Fitting an Antibody to a Mixed Surface on SpoVG

A surface that interleaves charged and nonpolar groups poses a double problem. A binder must cover the nonpolar patches closely while compensating any charge that it shields from water. The site studied here, on the putative septation protein SpoVG, was such a surface, spanning strands, loops and a helix.

Target sequence: MEITKIEIRPMQNEGNLKAFCSVIFDNVFIVHSVKVIEGRNGLFVAMPSRKENNGEFRDIAHPIDNSFRLSLEEQVLHRYQEEIGHSHNGLSAHIITEDVKI

Starting antibody Fv: VH: QVQLVQSGAEVKKPGASVKVSCKASGYTFTDLYIHWVRQAPGQRLEWMGWINAEDGQTKYSQKFQGRVTITRDTSASTAYMELSSLRSEDTAVYYCAGSLTFEVSHATFAYWGQGTLVTVSS VL: DIQMTQSPSTLSASVGDRVTITCRASQSIIYRLAWYQQKPGKAPKLLIYDAIRLDSGVPSRFSGSGSGTEFTLTISSLQPDDFATYYCQQAEESPFTFGQGTKVEIK

Residues marked HC or LC belong to the antibody's heavy or light chain, and all others to the target, with sequential numbering along each chain. Structures and their consequences for binding were computed, not measured. Each variant was built on and compared with the best design so far, called the template.

The first mutation, LC D55H, replaced a CDR-L2 aspartate that formed a salt bridge with R40 and a hydrogen bond with N41. It was predicted to diminish binding severely. No reliable pose emerged, so the histidine's contacts were unknown, but its lack of a negative charge probably left R40 without a partner. The starting design remained the template.

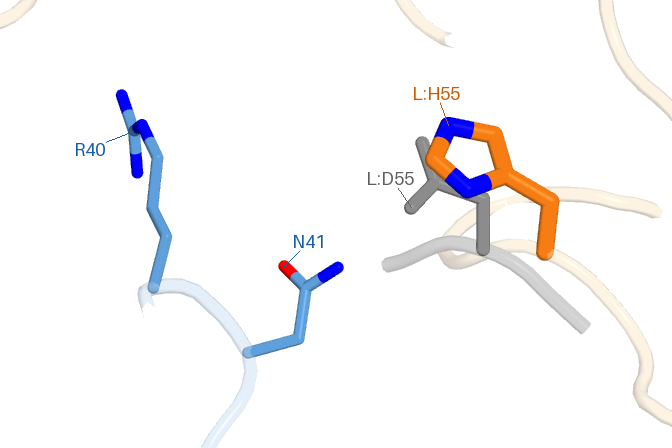
LC D55H near R40 and N41, with the old side chain in gray, the new one in orange and target residues in blue. Throughout, dashed lines are the polar contacts of just the one model drawn; only those that persist from model to model count as bonds in the text.

In CDR-L1, LC R32Y exchanged an arginine that formed a salt bridge with D59. Predicted affinity was essentially unchanged, and the arginine stayed. Tyrosine made a hydrogen bond to the same aspartate, suggesting that a neutral donor could serve about as well as a cation.

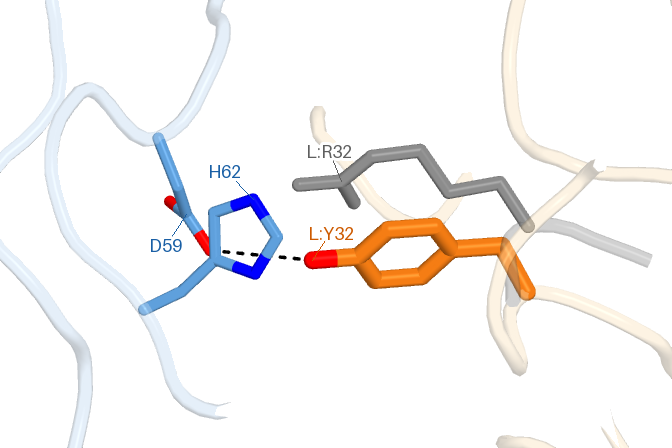
LC R32Y with target residues D59 and H62.

LC I30F, in the same loop, altered an isoleucine lying against H62 and I64. This variant was expected to be a stronger binder and became the template. Phenylalanine kept both partners, and its broader, flat face probably covered the histidine ring and neighboring aliphatic side chain more fully.

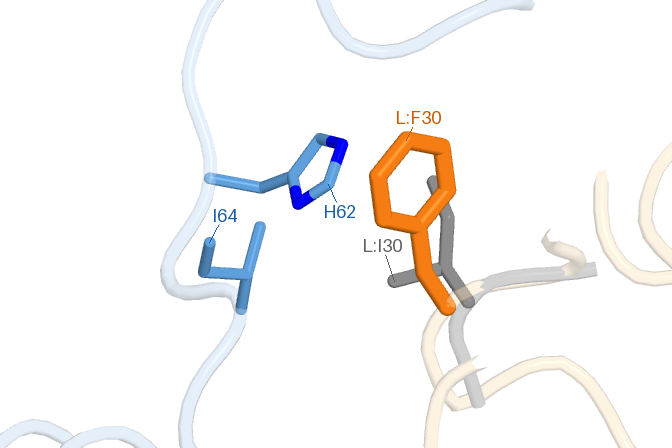
LC I30F beside H62 and I64.

LC I52V was then combined with LC S94A. The CDR-L2 isoleucine rested on helix residues N66, R69 and L70, while the CDR-L3 serine hydrogen-bonded to E56. The pair was expected to reduce affinity and was not kept. Valine reached only L70, alanine made no lasting contact, and packing by HC W50 on G55 and LC Y49 on N41 disappeared. Either the shorter side chain or the missing hydroxyl could have been responsible.

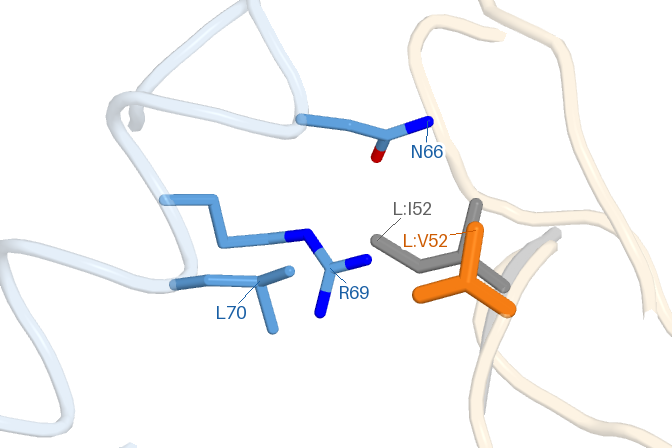
LC I52V at helix residues N66, R69 and L70.

HC Y111M changed a CDR-H3 tyrosine packed against R40. Binding was predicted to hold steady, and the template stood. Methionine only grazed R40, while HC H106 gained contact with E56. The aromatic ring seemed dispensable here.

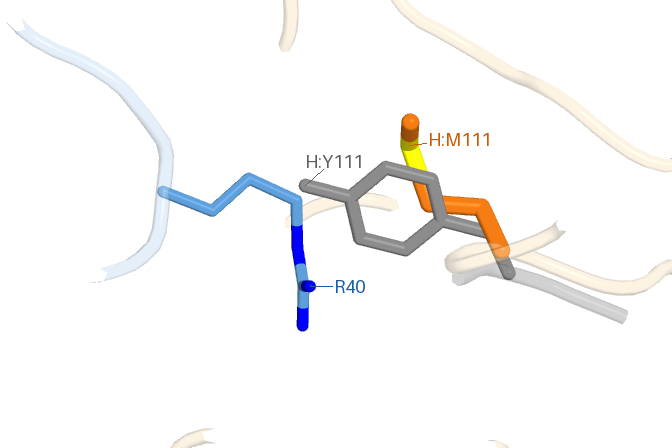
HC Y111M and the target's R40.

The next variant joined HC A110W, at a CDR-H3 alanine against R40, with LC S94R, at the serine bonded to E56. It was expected to be a weaker binder and was set aside. Tryptophan still touched R40, and arginine formed a salt bridge with E56 and a hydrogen bond to the N54 backbone. HC L100 and HC F102 also gained contacts, but HC W50 left G55 and LC I52 left R69. The added bulk may have disturbed existing packing, though the two mutations could not be separated.

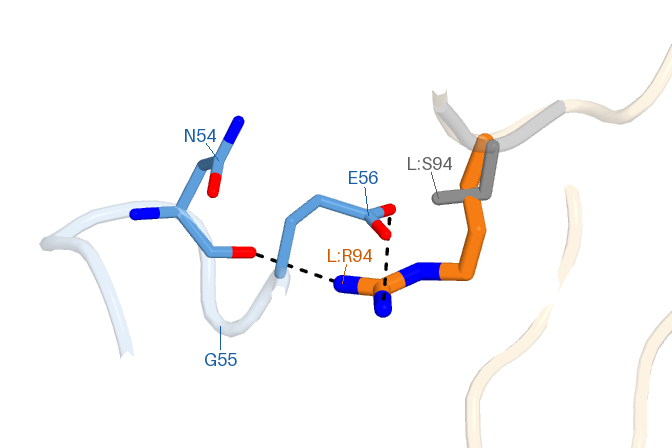
LC S94R near N54, G55 and E56, with the old binder laid onto the new pose.

LC E93D shortened a CDR-L3 glutamate that, in this template, only brushed R58. No appreciable change in affinity was predicted, and glutamate was retained. Aspartate did form a salt bridge with R58, but the attraction may have merely repaid the cost of displacing water from both charges.

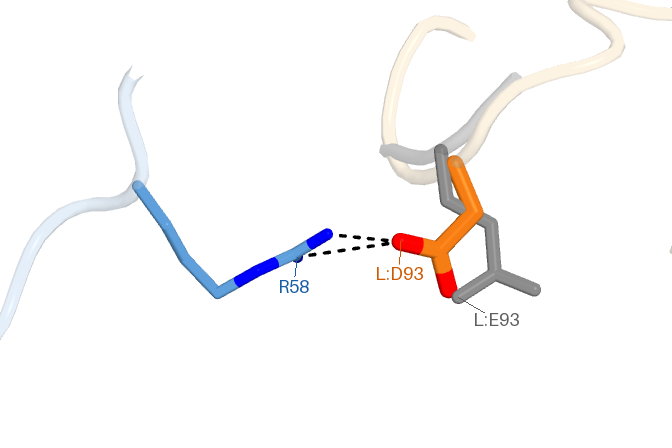
LC E93D alongside R58.

In CDR-H2, HC Q57Y replaced a glutamine in glancing contact with K51, N53, N54 and G55. The mutation was predicted to diminish binding and was discarded. Tyrosine remained in faint contact with all but N53. So small a difference did not explain the result, although a rigid ring might suit this polar stretch less than a flexible amide.

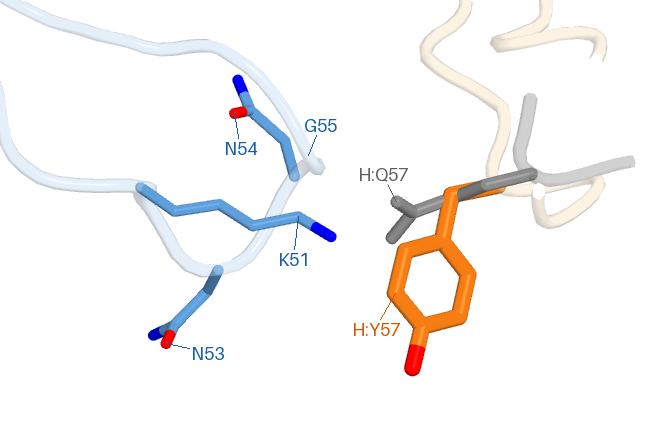
HC Q57Y facing K51, N53, N54 and G55.

HC E103Q and LC I52E came together. The CDR-H3 glutamate hydrogen-bonded to the R40 backbone and lay against F44, while the isoleucine covered N66, R69 and L70. A much weaker binder was expected, so neither was adopted. The pose shifted, glutamine made no stable contact, HC F102 lost N16, and the new glutamate offered only a hydrogen bond to N66. A charge in place of nonpolar packing on the helix was a plausible cause, as was the loss of the HC contacts.

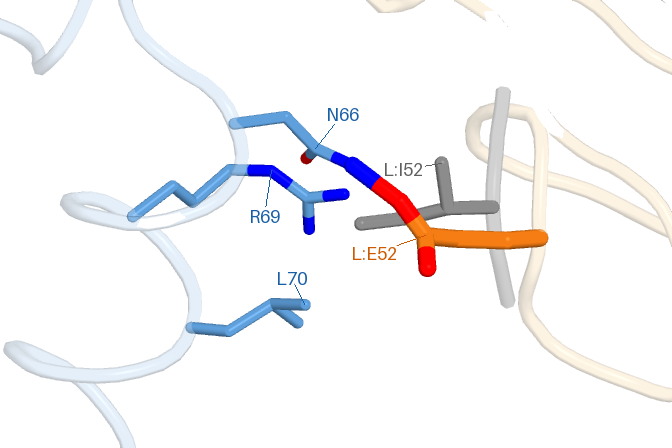
LC I52E with N66, R69 and L70.

HC V104I enlarged a CDR-H3 valine that by then had no consistent contact with the target. The variant was expected to bind about equally well and did not replace the template. Isoleucine reached F57, and LC E92 gained a backbone hydrogen bond with R58, but these additions apparently contributed little overall.

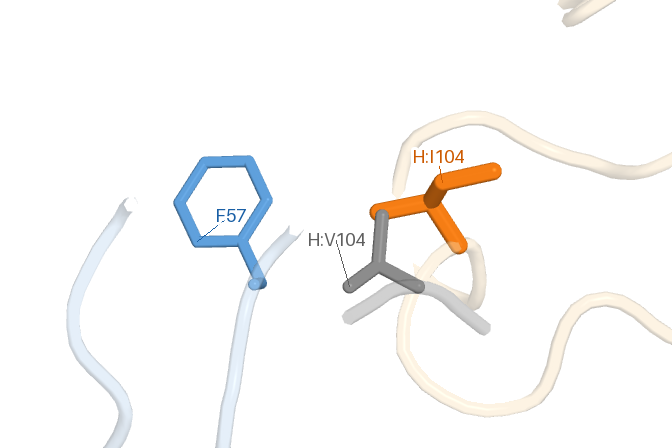
HC V104I next to F57.

HC V104A was next paired with HC H106W, at another CDR-H3 position lacking a stable contact. Together they were predicted to boost binding, and both entered the template. The pose shifted, with tryptophan against E56 and F57 and alanine lightly touching F44 and A46. HC Y33 also met F57, HC Q57 bonded to the N54 backbone, and HC L100 settled on R40, while HC F102 and HC E103 gave up earlier contacts. The large indole and small alanine may have let the loop reseat around F57, but neither was tested alone.

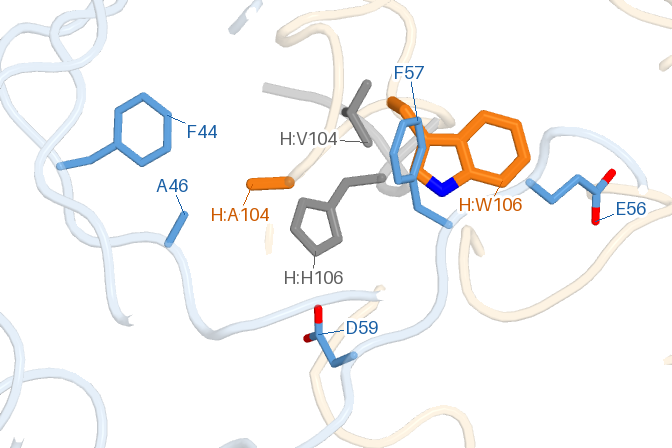
HC H106W and HC V104A among F44, A46, E56, F57 and D59.

HC L100N and HC A110K altered two CDR-H3 residues beside R40, the leucine packed against it and the alanine scarcely in contact. The combination was expected to reduce affinity sharply and was dropped. Asparagine made no persistent contact, lysine lay against R40, and the salt bridge from LC D55 to R40 vanished, as did packing on F44 and N41. Removing nonpolar cover and placing a cation beside the arginine could both have destabilized this region.

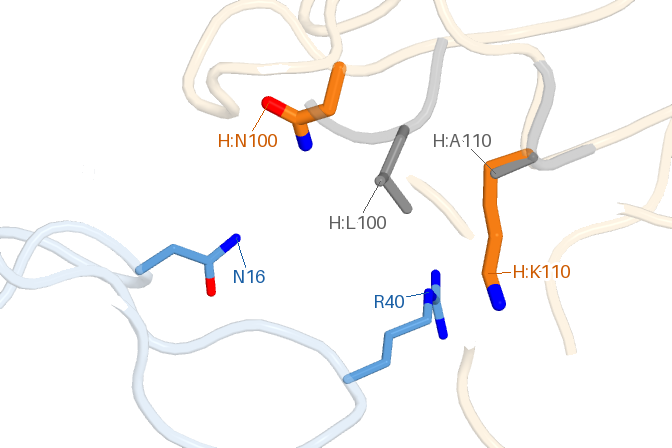
HC L100N and HC A110K near N16 and R40, with the old binder laid onto the new pose.

LC Y31L was combined with LC F96L. The CDR-L1 tyrosine hydrogen-bonded to D59 and packed against H62 and R69, whereas the CDR-L3 phenylalanine just reached E56. Weaker binding was predicted, leaving the template unchanged. LC L31 touched I64 and R69 but neither D59 nor H62, and LC L96 made no lasting contact. HC contacts were also reshuffled, suggesting that one or both rings had helped hold the interface in register.

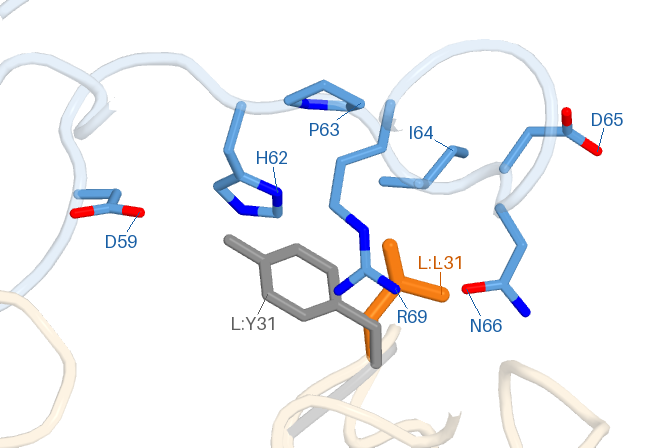
LC Y31L near D59, H62, I64 and R69.

LC E92L replaced a CDR-L3 glutamate in marginal contact with R58. It was expected to enhance affinity and was carried forward. Leucine only skimmed D59, and LC Y31 lost its hydrogen bond to that residue, so the contacts offered no clear explanation. Removing a poorly paired negative charge near D59 may have relieved repulsion.

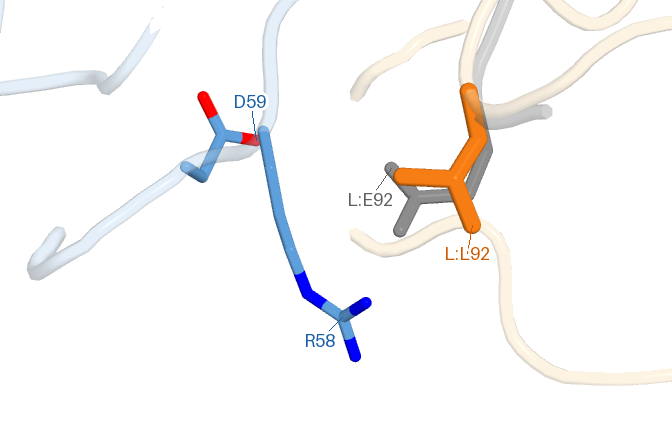
LC E92L beside R58 and D59.

HC E103D was paired with LC Y31R. The glutamate now hydrogen-bonded to S49 and lay against F57, and the tyrosine rested on H62 and R69. This variant was expected to be a weaker binder and was not retained. Aspartate kept F57 but traded S49 for a salt bridge with K35. Arginine paired with D59, yet lost H62 and sat close to the like-charged R69, while LC Y49 lost its packing on N41. Repulsion and lost packing may have outweighed the new salt bridges.

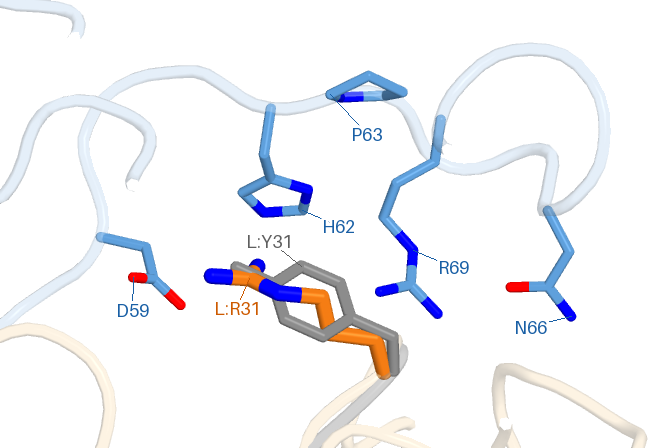
LC Y31R near D59, H62 and R69.

The best design thus carried LC I30F, LC E92L, HC V104A and HC H106W. It was expected to be a much stronger binder than the starting antibody, and its interface was modelled with confidence.

Final antibody Fv: VH: QVQLVQSGAEVKKPGASVKVSCKASGYTFTDLYIHWVRQAPGQRLEWMGWINAEDGQTKYSQKFQGRVTITRDTSASTAYMELSSLRSEDTAVYYCAGSLTFEASWATFAYWGQGTLVTVSS VL: DIQMTQSPSTLSASVGDRVTITCRASQSIFYRLAWYQQKPGKAPKLLIYDAIRLDSGVPSRFSGSGSGTEFTLTISSLQPDDFATYYCQQALESPFTFGQGTKVEIK

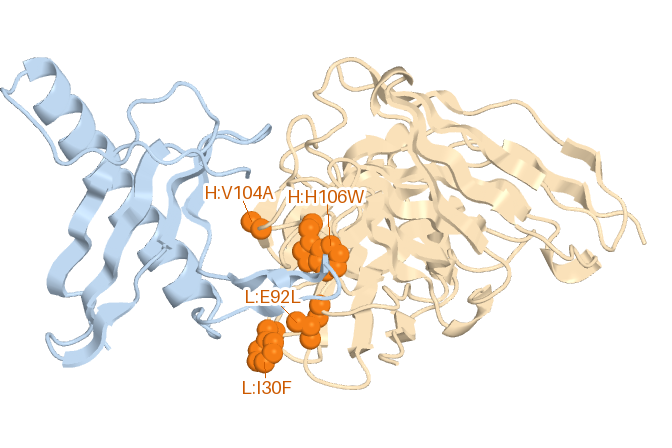
The final complex, with the target in pale blue, the binder in pale orange and side chains differing from the start as orange spheres.

For this target, the predictions favored an acid at LC 55 to meet R40 and N41, a phenylalanine at LC 30 over H62 and I64, and an uncharged leucine at LC 92 near D59. Tryptophan at HC 106 against E56 and F57 was favored in combination with alanine at HC 104. D59 accepted either a cation or a neutral donor from LC 32, and glutamine was preferred to tyrosine at HC 57. Paired mutations supported, less directly, isoleucine at LC 52 on the helix, tyrosine at LC 31, leucine at HC 100, a small residue at HC 110, glutamate at HC 103 and serine at LC 94.

The predictions argued against removing the acidic partner of R40, placing cations beside R40 or R69, and trading nonpolar packing for polar groups. New salt bridges, to R58, E56, K35 or D59, did not in themselves signal higher predicted affinity.